Design review of a nanobody against a TACK group HEPN domain protein

The starting design is a nanobody that lies across a helical face of a HEPN domain-containing protein from the TACK group, using all three CDRs and part of its framework. The structures here are models, so every effect on binding is a prediction, not a measurement.

Target sequence: MDLLKRRALSFLEAAKFSLQKGFYDLAAFNAEQAAQIYLKATLLELIGDYPRTYSLIHLLSELKRVDEKLVDGFIRENKRGLHNLEDAYLTSRYFYKSFDREDGEYLIDLAERVISLCEKLRHSMGKI

Starting nanobody: EVQLVESGGGLVQAGGSLRLSCVASGITSDFFFMAWYRQPPGNERDWVATILTRTIDYADSVKGRFTVSRDNAKNTLYLQMNSLEPEDTATYYCWDETRQIWGQGTLVTVSS

Modelled complex:
Amino acid sequence: MDLLKRRALSFLEAAKFSLQKGFYDLAAFNAEQAAQIYLKATLLELIGDYPRTYSLIHLLSELKRVDEKLVDGFIRENKRGLHNLEDAYLTSRYFYKSFDREDGEYLIDLAERVISLCEKLRHSMGKI
Amino acid sequence: EVQLVESGGGLVQAGGSLRLSCVASGITSDFFFMAWYRQPPGNERDWVATILTRTIDYADSVKGRFTVSRDNAKNTLYLQMNSLEPEDTATYYCWDETRQIWGQGTLVTVSS
């Protein structure tokens, strides 16, 4: 469990470094990996398992059983951004979309908000 | 090695304010995922706030009264505590999630 969170945070750090170096596609990819892995780590800790999917919205939807209102609100507020974050993973494999600095900044911020949501849900369940 | 040292705790009357500091030693470019926790006497540690680079979240019990800020030049994380209540009495700890290290804590006592 802690190992998955550490890996996710390493991807987030790599995303910030990539952004600083002007590697915006790599920044977006690493931000998506940070969010996806952190969601899976959180699901494993709080639920005991996670779906085998790369869909961030599907992973987030599984956390509704912890706090439906909070998770629904988060998905609704960020739905377009979450699709763009998912695309960062797919696009890096198929090379048909590129990201600029503003995209990289936004997607890193969104990944941080996903992580913060996970932490808020963990704390609501009495986790440290 | 990164070390966290909290300070600024003390005795304050209800309604008062305190500002806690958490000084970190080490590499500042990696210092982006921090949290404040507190441990009331005889109880387990409770989450207070989480801080990433641009995202800050607060526990419902302190939202609107506590504010977190960061001074990267000084490697210092702050917790401004306003409108303090006796229920805020605790030892306050900062936590580095990335490095999995705790500070030693600073005691805050809020009297009625």

Numbering runs sequentially along each chain, and all mutations are in the nanobody. Its Phe32, Phe33 and Leu52 cover a patch that includes target Leu9, Leu12 and Ile115. CDR2 runs beside target Glu112 and Arg113, while framework residues Tyr37, Trp47 and Trp102 meet target His123 and Ile128.

1. Phe32Ile, Arg54Trp and Asp57Tyr replace residues that respectively touch target Leu12 and Glu13, pair with target Asp109, and hydrogen-bond to target Ser116. The combination is predicted to impair binding, so the start remains the baseline. No reliable pose emerges to show which mutation is responsible.

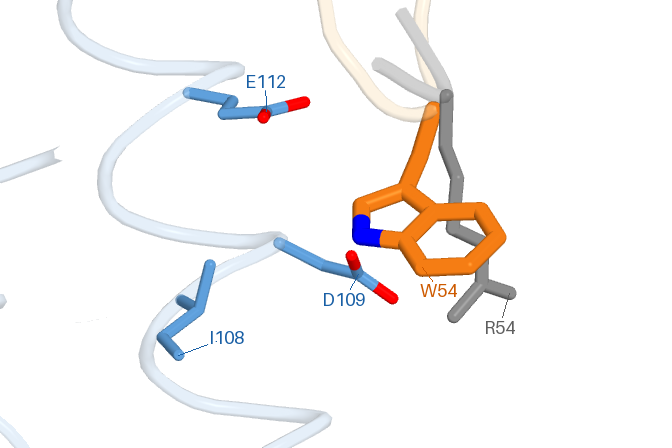
Arg54Trp laid onto the earlier pose near target Asp109 and Glu112, with the old side chain gray, the new one orange and target residues blue. Only one of the repeated predictions is pictured each time, with dashes for its possible hydrogen bonds; some don't hold up in repeat predictions, and the text doesn't count them.

2. Thr53Gly removes a CDR2 side chain that hydrogen-bonds to target Lys16 and Glu112. This is expected to help, and the design becomes the baseline. Glycine only grazes those residues, so the contacts do not explain the gain.

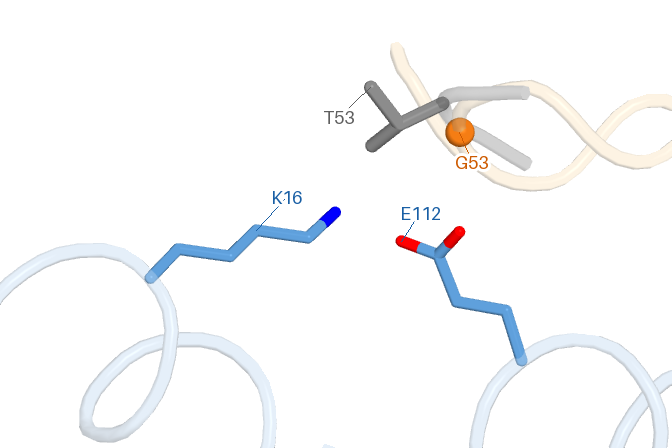
Thr53Gly beside target Lys16 and Glu112.

3. Thr55Val, Ile56Thr and Gln100Lys come together. Thr55 rests on target Arg113 and Ser116, Ile56 has no lasting contact, and Gln100 hydrogen-bonds to the backbone of target Met1. Binding is predicted to improve, and all three are kept. Val55 lies against target Glu112 and Arg113, and Lys100 brushes target Asp2. Nanobody Asp57 trades target Ser116 for a salt bridge with target Lys120, which also gains a backbone hydrogen bond with nanobody Tyr58. These links may account for the gain, but no single mutation can be credited.

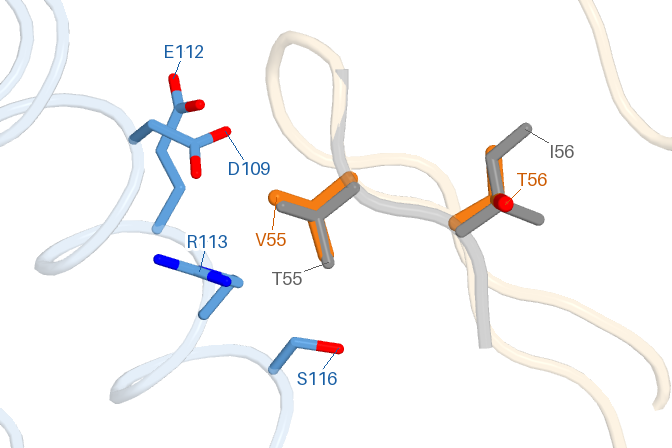
Thr55Val and Ile56Thr with target Glu112, Arg113 and Ser116.

4. Leu52Val shortens a side chain resting on target Glu112 and Ile115, while Gly53Tyr adds a ring near target Lys16. The design is predicted to bind far worse and is dropped. Its placement is uncertain; lost packing and crowding are both possible causes.

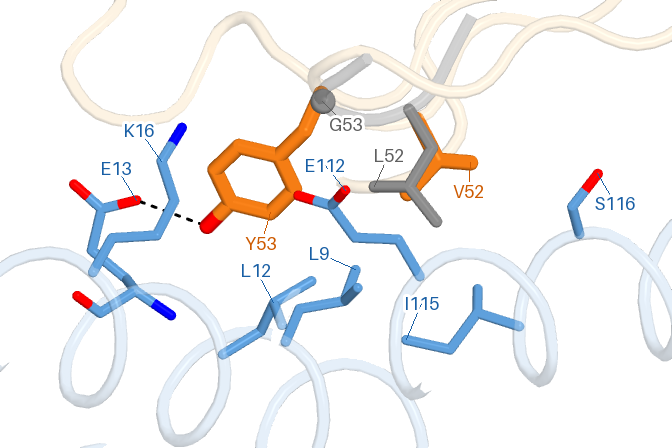
Leu52Val and Gly53Tyr with target Leu12, Lys16, Glu112 and Ile115.

5. Glu97Lys reverses a negative charge in CDR3 that sits close to target Glu119. It is predicted to improve binding and joins the baseline. Lys97 forms a salt bridge with Glu119, and nanobody Trp95 now reaches target Ile128. Turning repulsion into attraction probably outweighs the cost of approaching target Arg122.

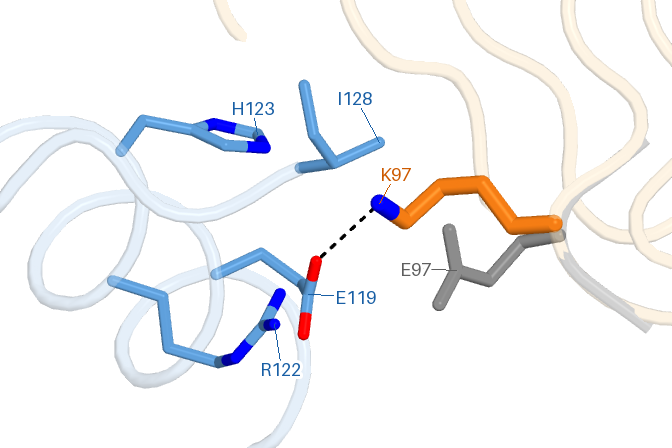
Glu97Lys with target Glu119, Arg122 and His123.

6. Asp57Arg changes the salt-bridge partner of target Lys120. The mutation is expected to hurt badly, so aspartate stays. There is no dependable pose, but repulsion between arginine and that lysine is a likely cause.

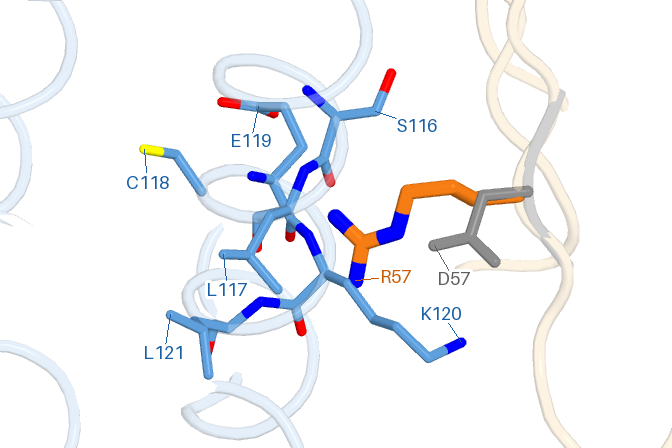
Asp57Arg laid onto the earlier pose near target Ser116 and Lys120.

7. Leu52Phe enlarges the residue lodged among target Leu12, Glu112 and Ile115. Much worse binding is predicted, and leucine is retained. The ring keeps those contacts and adds target Leu9, while nanobody Lys100 loses a salt bridge with target Asp2. Touching more residues need not mean fitting better, and the ring may be too bulky here.

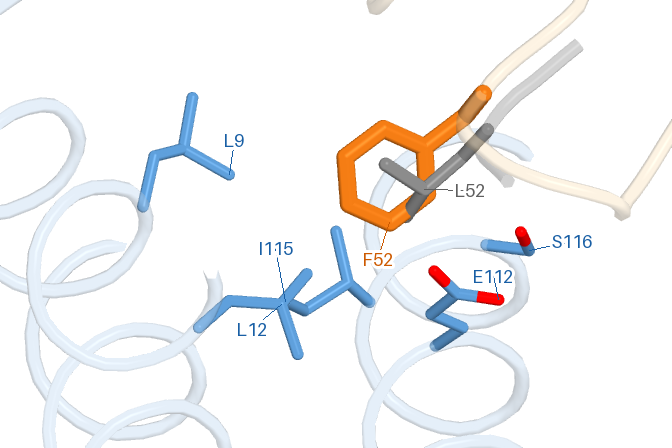
Leu52Phe among target Leu9, Leu12, Glu112 and Ile115.

8. Val55Ile, Asp57Leu and Thr98Val alter the packing against target Glu112 and Arg113, the bridge to target Lys120, and a light touch on target Arg6 and Leu9. Predicted binding is about level, and the baseline stands. Ile55 adds target Ser116, Leu57 meets target Glu119, and Val98 remains peripheral. New packing may offset the loss of the bridge and of contacts with target Ile128.

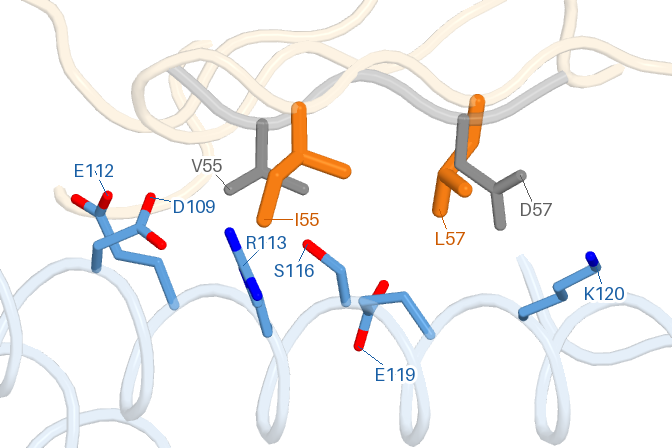
Val55Ile and Asp57Leu with target Arg113, Ser116, Glu119 and Lys120.

9. Gly53Thr restores the original residue where glycine skims target Lys16 and Glu112. Little change in binding is expected, so glycine stays. The hydrogen bonds to both residues return, suggesting that they bring little net benefit and that glycine's earlier advantage depends on the surrounding sequence.

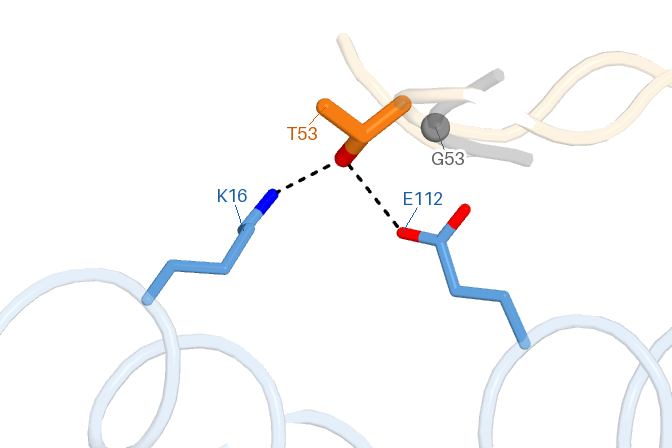
Gly53Thr beside target Lys16 and Glu112.

10. Leu52Phe and Asp57Arg jointly change the contacts with the target's Leu12 and Ile115 patch and its Lys120. The pair is predicted to impair binding severely and is set aside. No trustworthy pose results, but the outcome agrees with each mutation's effect alone.

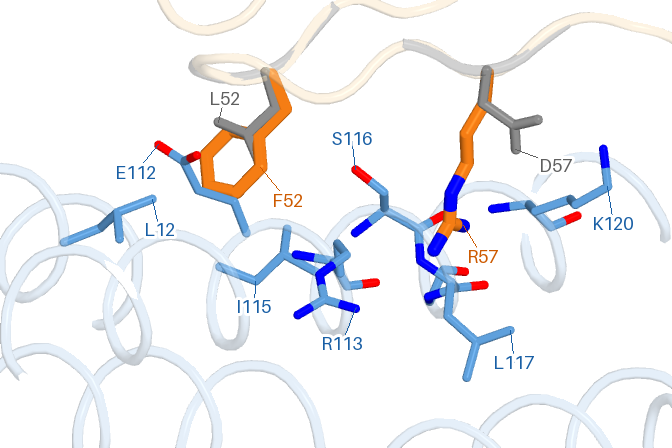
Leu52Phe and Asp57Arg laid onto the earlier pose near target Leu12, Ile115 and Lys120.

11. Gly53Tyr, Tyr58Asp and Lys97Ala replace the glycine near target Lys16, a backbone partner of target Lys120, and the lysine paired with target Glu119. This design is predicted to bind much worse, and none is kept. Tyr53 gains packing and a hydrogen bond to target Glu13, Asp58 preserves the backbone bond, and Ala97 loses the salt bridge. That loss plausibly contributes, though it is not isolated.

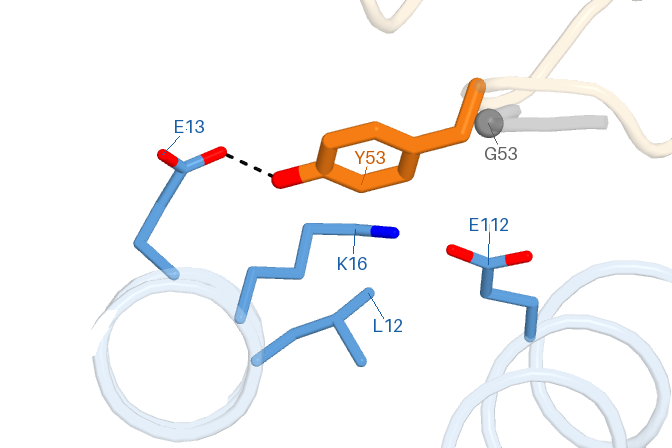
Gly53Tyr with target Leu12, Glu13, Lys16 and Glu112.

12. Phe33Ile, Leu52Phe and Tyr58Asn affect packing on target Leu9 and Glu119, packing around target Ile115, and the residue whose backbone bonds to target Lys120. They are expected to hurt greatly, leaving the baseline unchanged. The pose is unresolved, and Leu52Phe alone could explain the result.

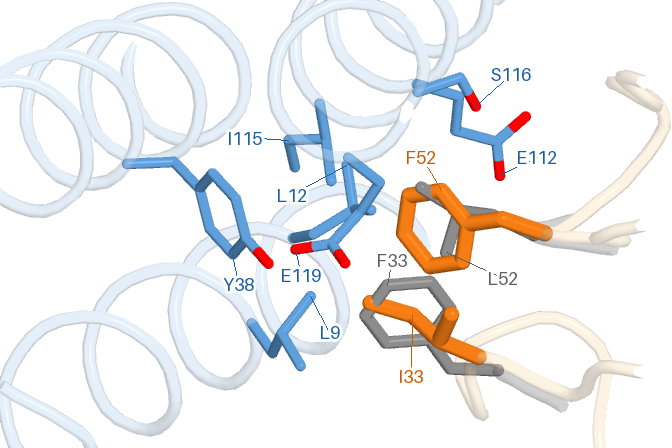
Leu52Phe and Phe33Ile with target Leu9, Leu12, Ile115 and Glu119.

13. Phe32Glu replaces a ring lying across target Leu9, Leu12, Glu13 and Lys16, and Trp95Phe shrinks one touching target Ile128. The design is predicted to bind better and becomes the baseline. Glu32 forms a salt bridge with target Lys16, Phe95 keeps the Ile128 contact, and nanobody Lys100 loses its bridge to target Asp2. The new charge pair may drive the gain despite nearby target Glu112, but neither mutation is tested alone.

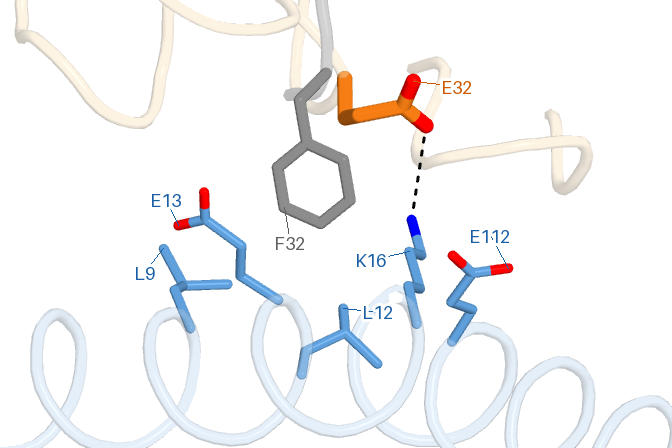
Phe32Glu with target Leu12, Glu13, Lys16 and Glu112.

14. Tyr58Arg changes a residue linked to target Lys120 by a backbone hydrogen bond. The predicted effect is neutral, and tyrosine stays. That bond persists, and nanobody Asp60 gains a salt bridge with the same lysine. The side chain at 58 seems to matter little here.

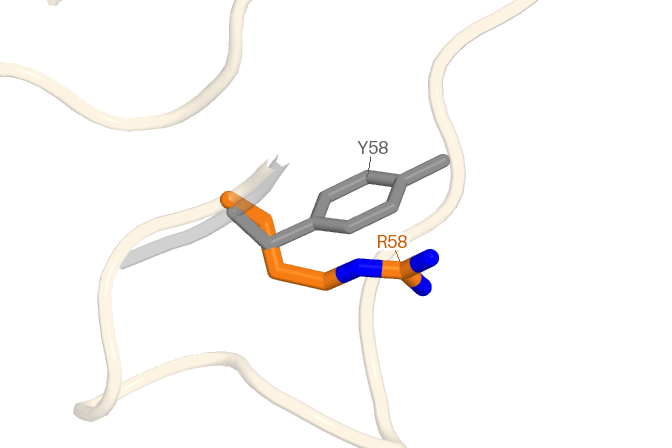
Tyr58Arg, with no target residue near enough to draw.

15. Leu52Arg puts a charge where leucine meets target Leu12, Glu112 and Ile115. It is predicted to impair binding sharply and is not adopted. No clear pose is found; this largely nonpolar spot probably cannot accommodate a long, charged side chain.

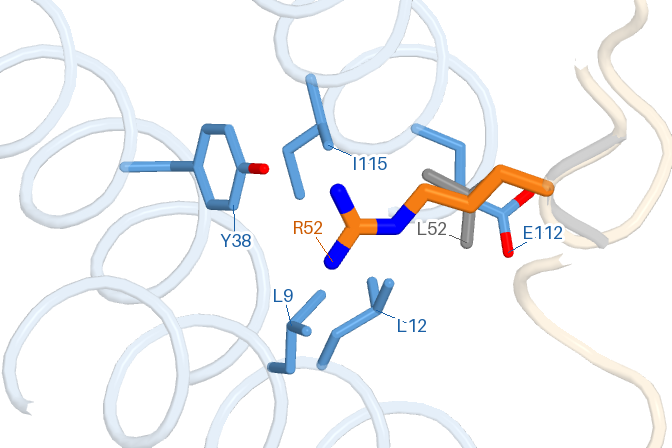
Leu52Arg laid onto the earlier pose near target Leu12, Glu112 and Ile115.

16. Glu32Gln neutralizes the partner of target Lys16, while Leu52Arg replaces the leucine against target Leu12 and Ile115. Binding is expected to be far worse, and the baseline holds. The nanobody sits differently, with Arg52 meeting target Ser55 and His58 and Gln32 making no stable contact. This suggests that arginine does not fit the original site.

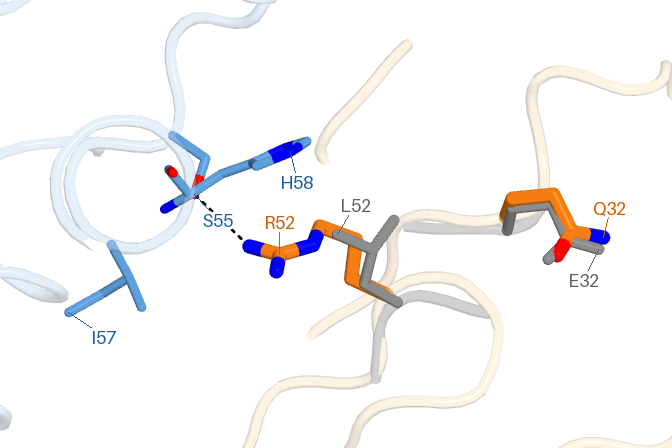
Leu52Arg and Glu32Gln with target Ser55, Ile57 and His58, the old binder laid onto the new pose.

17. Leu52Phe and Asp57Pro replace the leucine on target Ile115 and the aspartate paired with target Lys120. They are expected to hurt substantially and are discarded. With no settled pose, proline's effect cannot be separated from the penalty already predicted for Phe52.

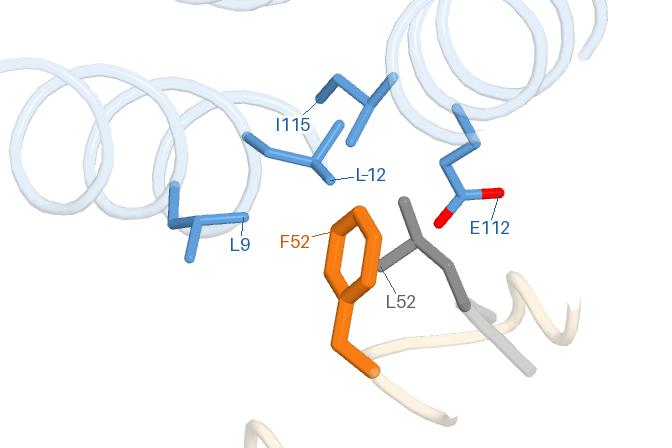
Leu52Phe with target Leu9, Leu12, Glu112 and Ile115.

Design 13 is the best overall, with a confidently modeled interface and far better predicted binding than the start. It carries Phe32Glu, Thr53Gly, Thr55Val, Ile56Thr, Trp95Phe, Glu97Lys and Gln100Lys.

Final nanobody: EVQLVESGGGLVQAGGSLRLSCVASGITSDFEFMAWYRQPPGNERDWVATILGRVTDYADSVKGRFTVSRDNAKNTLYLQMNSLEPEDTATYYCFDKTRKIWGQGTLVTVSS

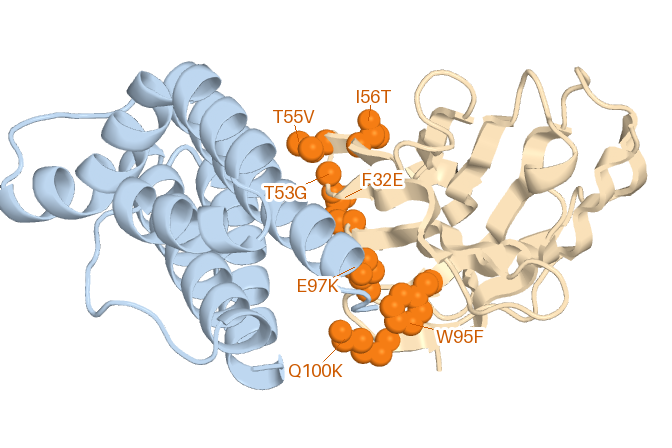
The final complex, with the target pale blue, the nanobody pale orange and side chains that differ from the start as orange spheres.

The predictions favor a closely fitted nonpolar center with complementary charges around it. At the center, nanobody Leu52 sits on target Leu12 and Ile115, and nanobody Phe33 covers target Leu9. The favored charges are lysine at 97 for target Glu119, aspartate at 57 for target Lys120 and, less certainly, glutamate at 32 for target Lys16. Nanobody aromatics at 37, 47, 95 and 102 cover target His123 and Ile128, though only 95 is varied. Position 53 accepts glycine or threonine, 55 accommodates a branched side chain, and 58 works through its backbone. The predictions argue most clearly against phenylalanine or arginine at 52, and against like charges facing target Glu119 or Lys120.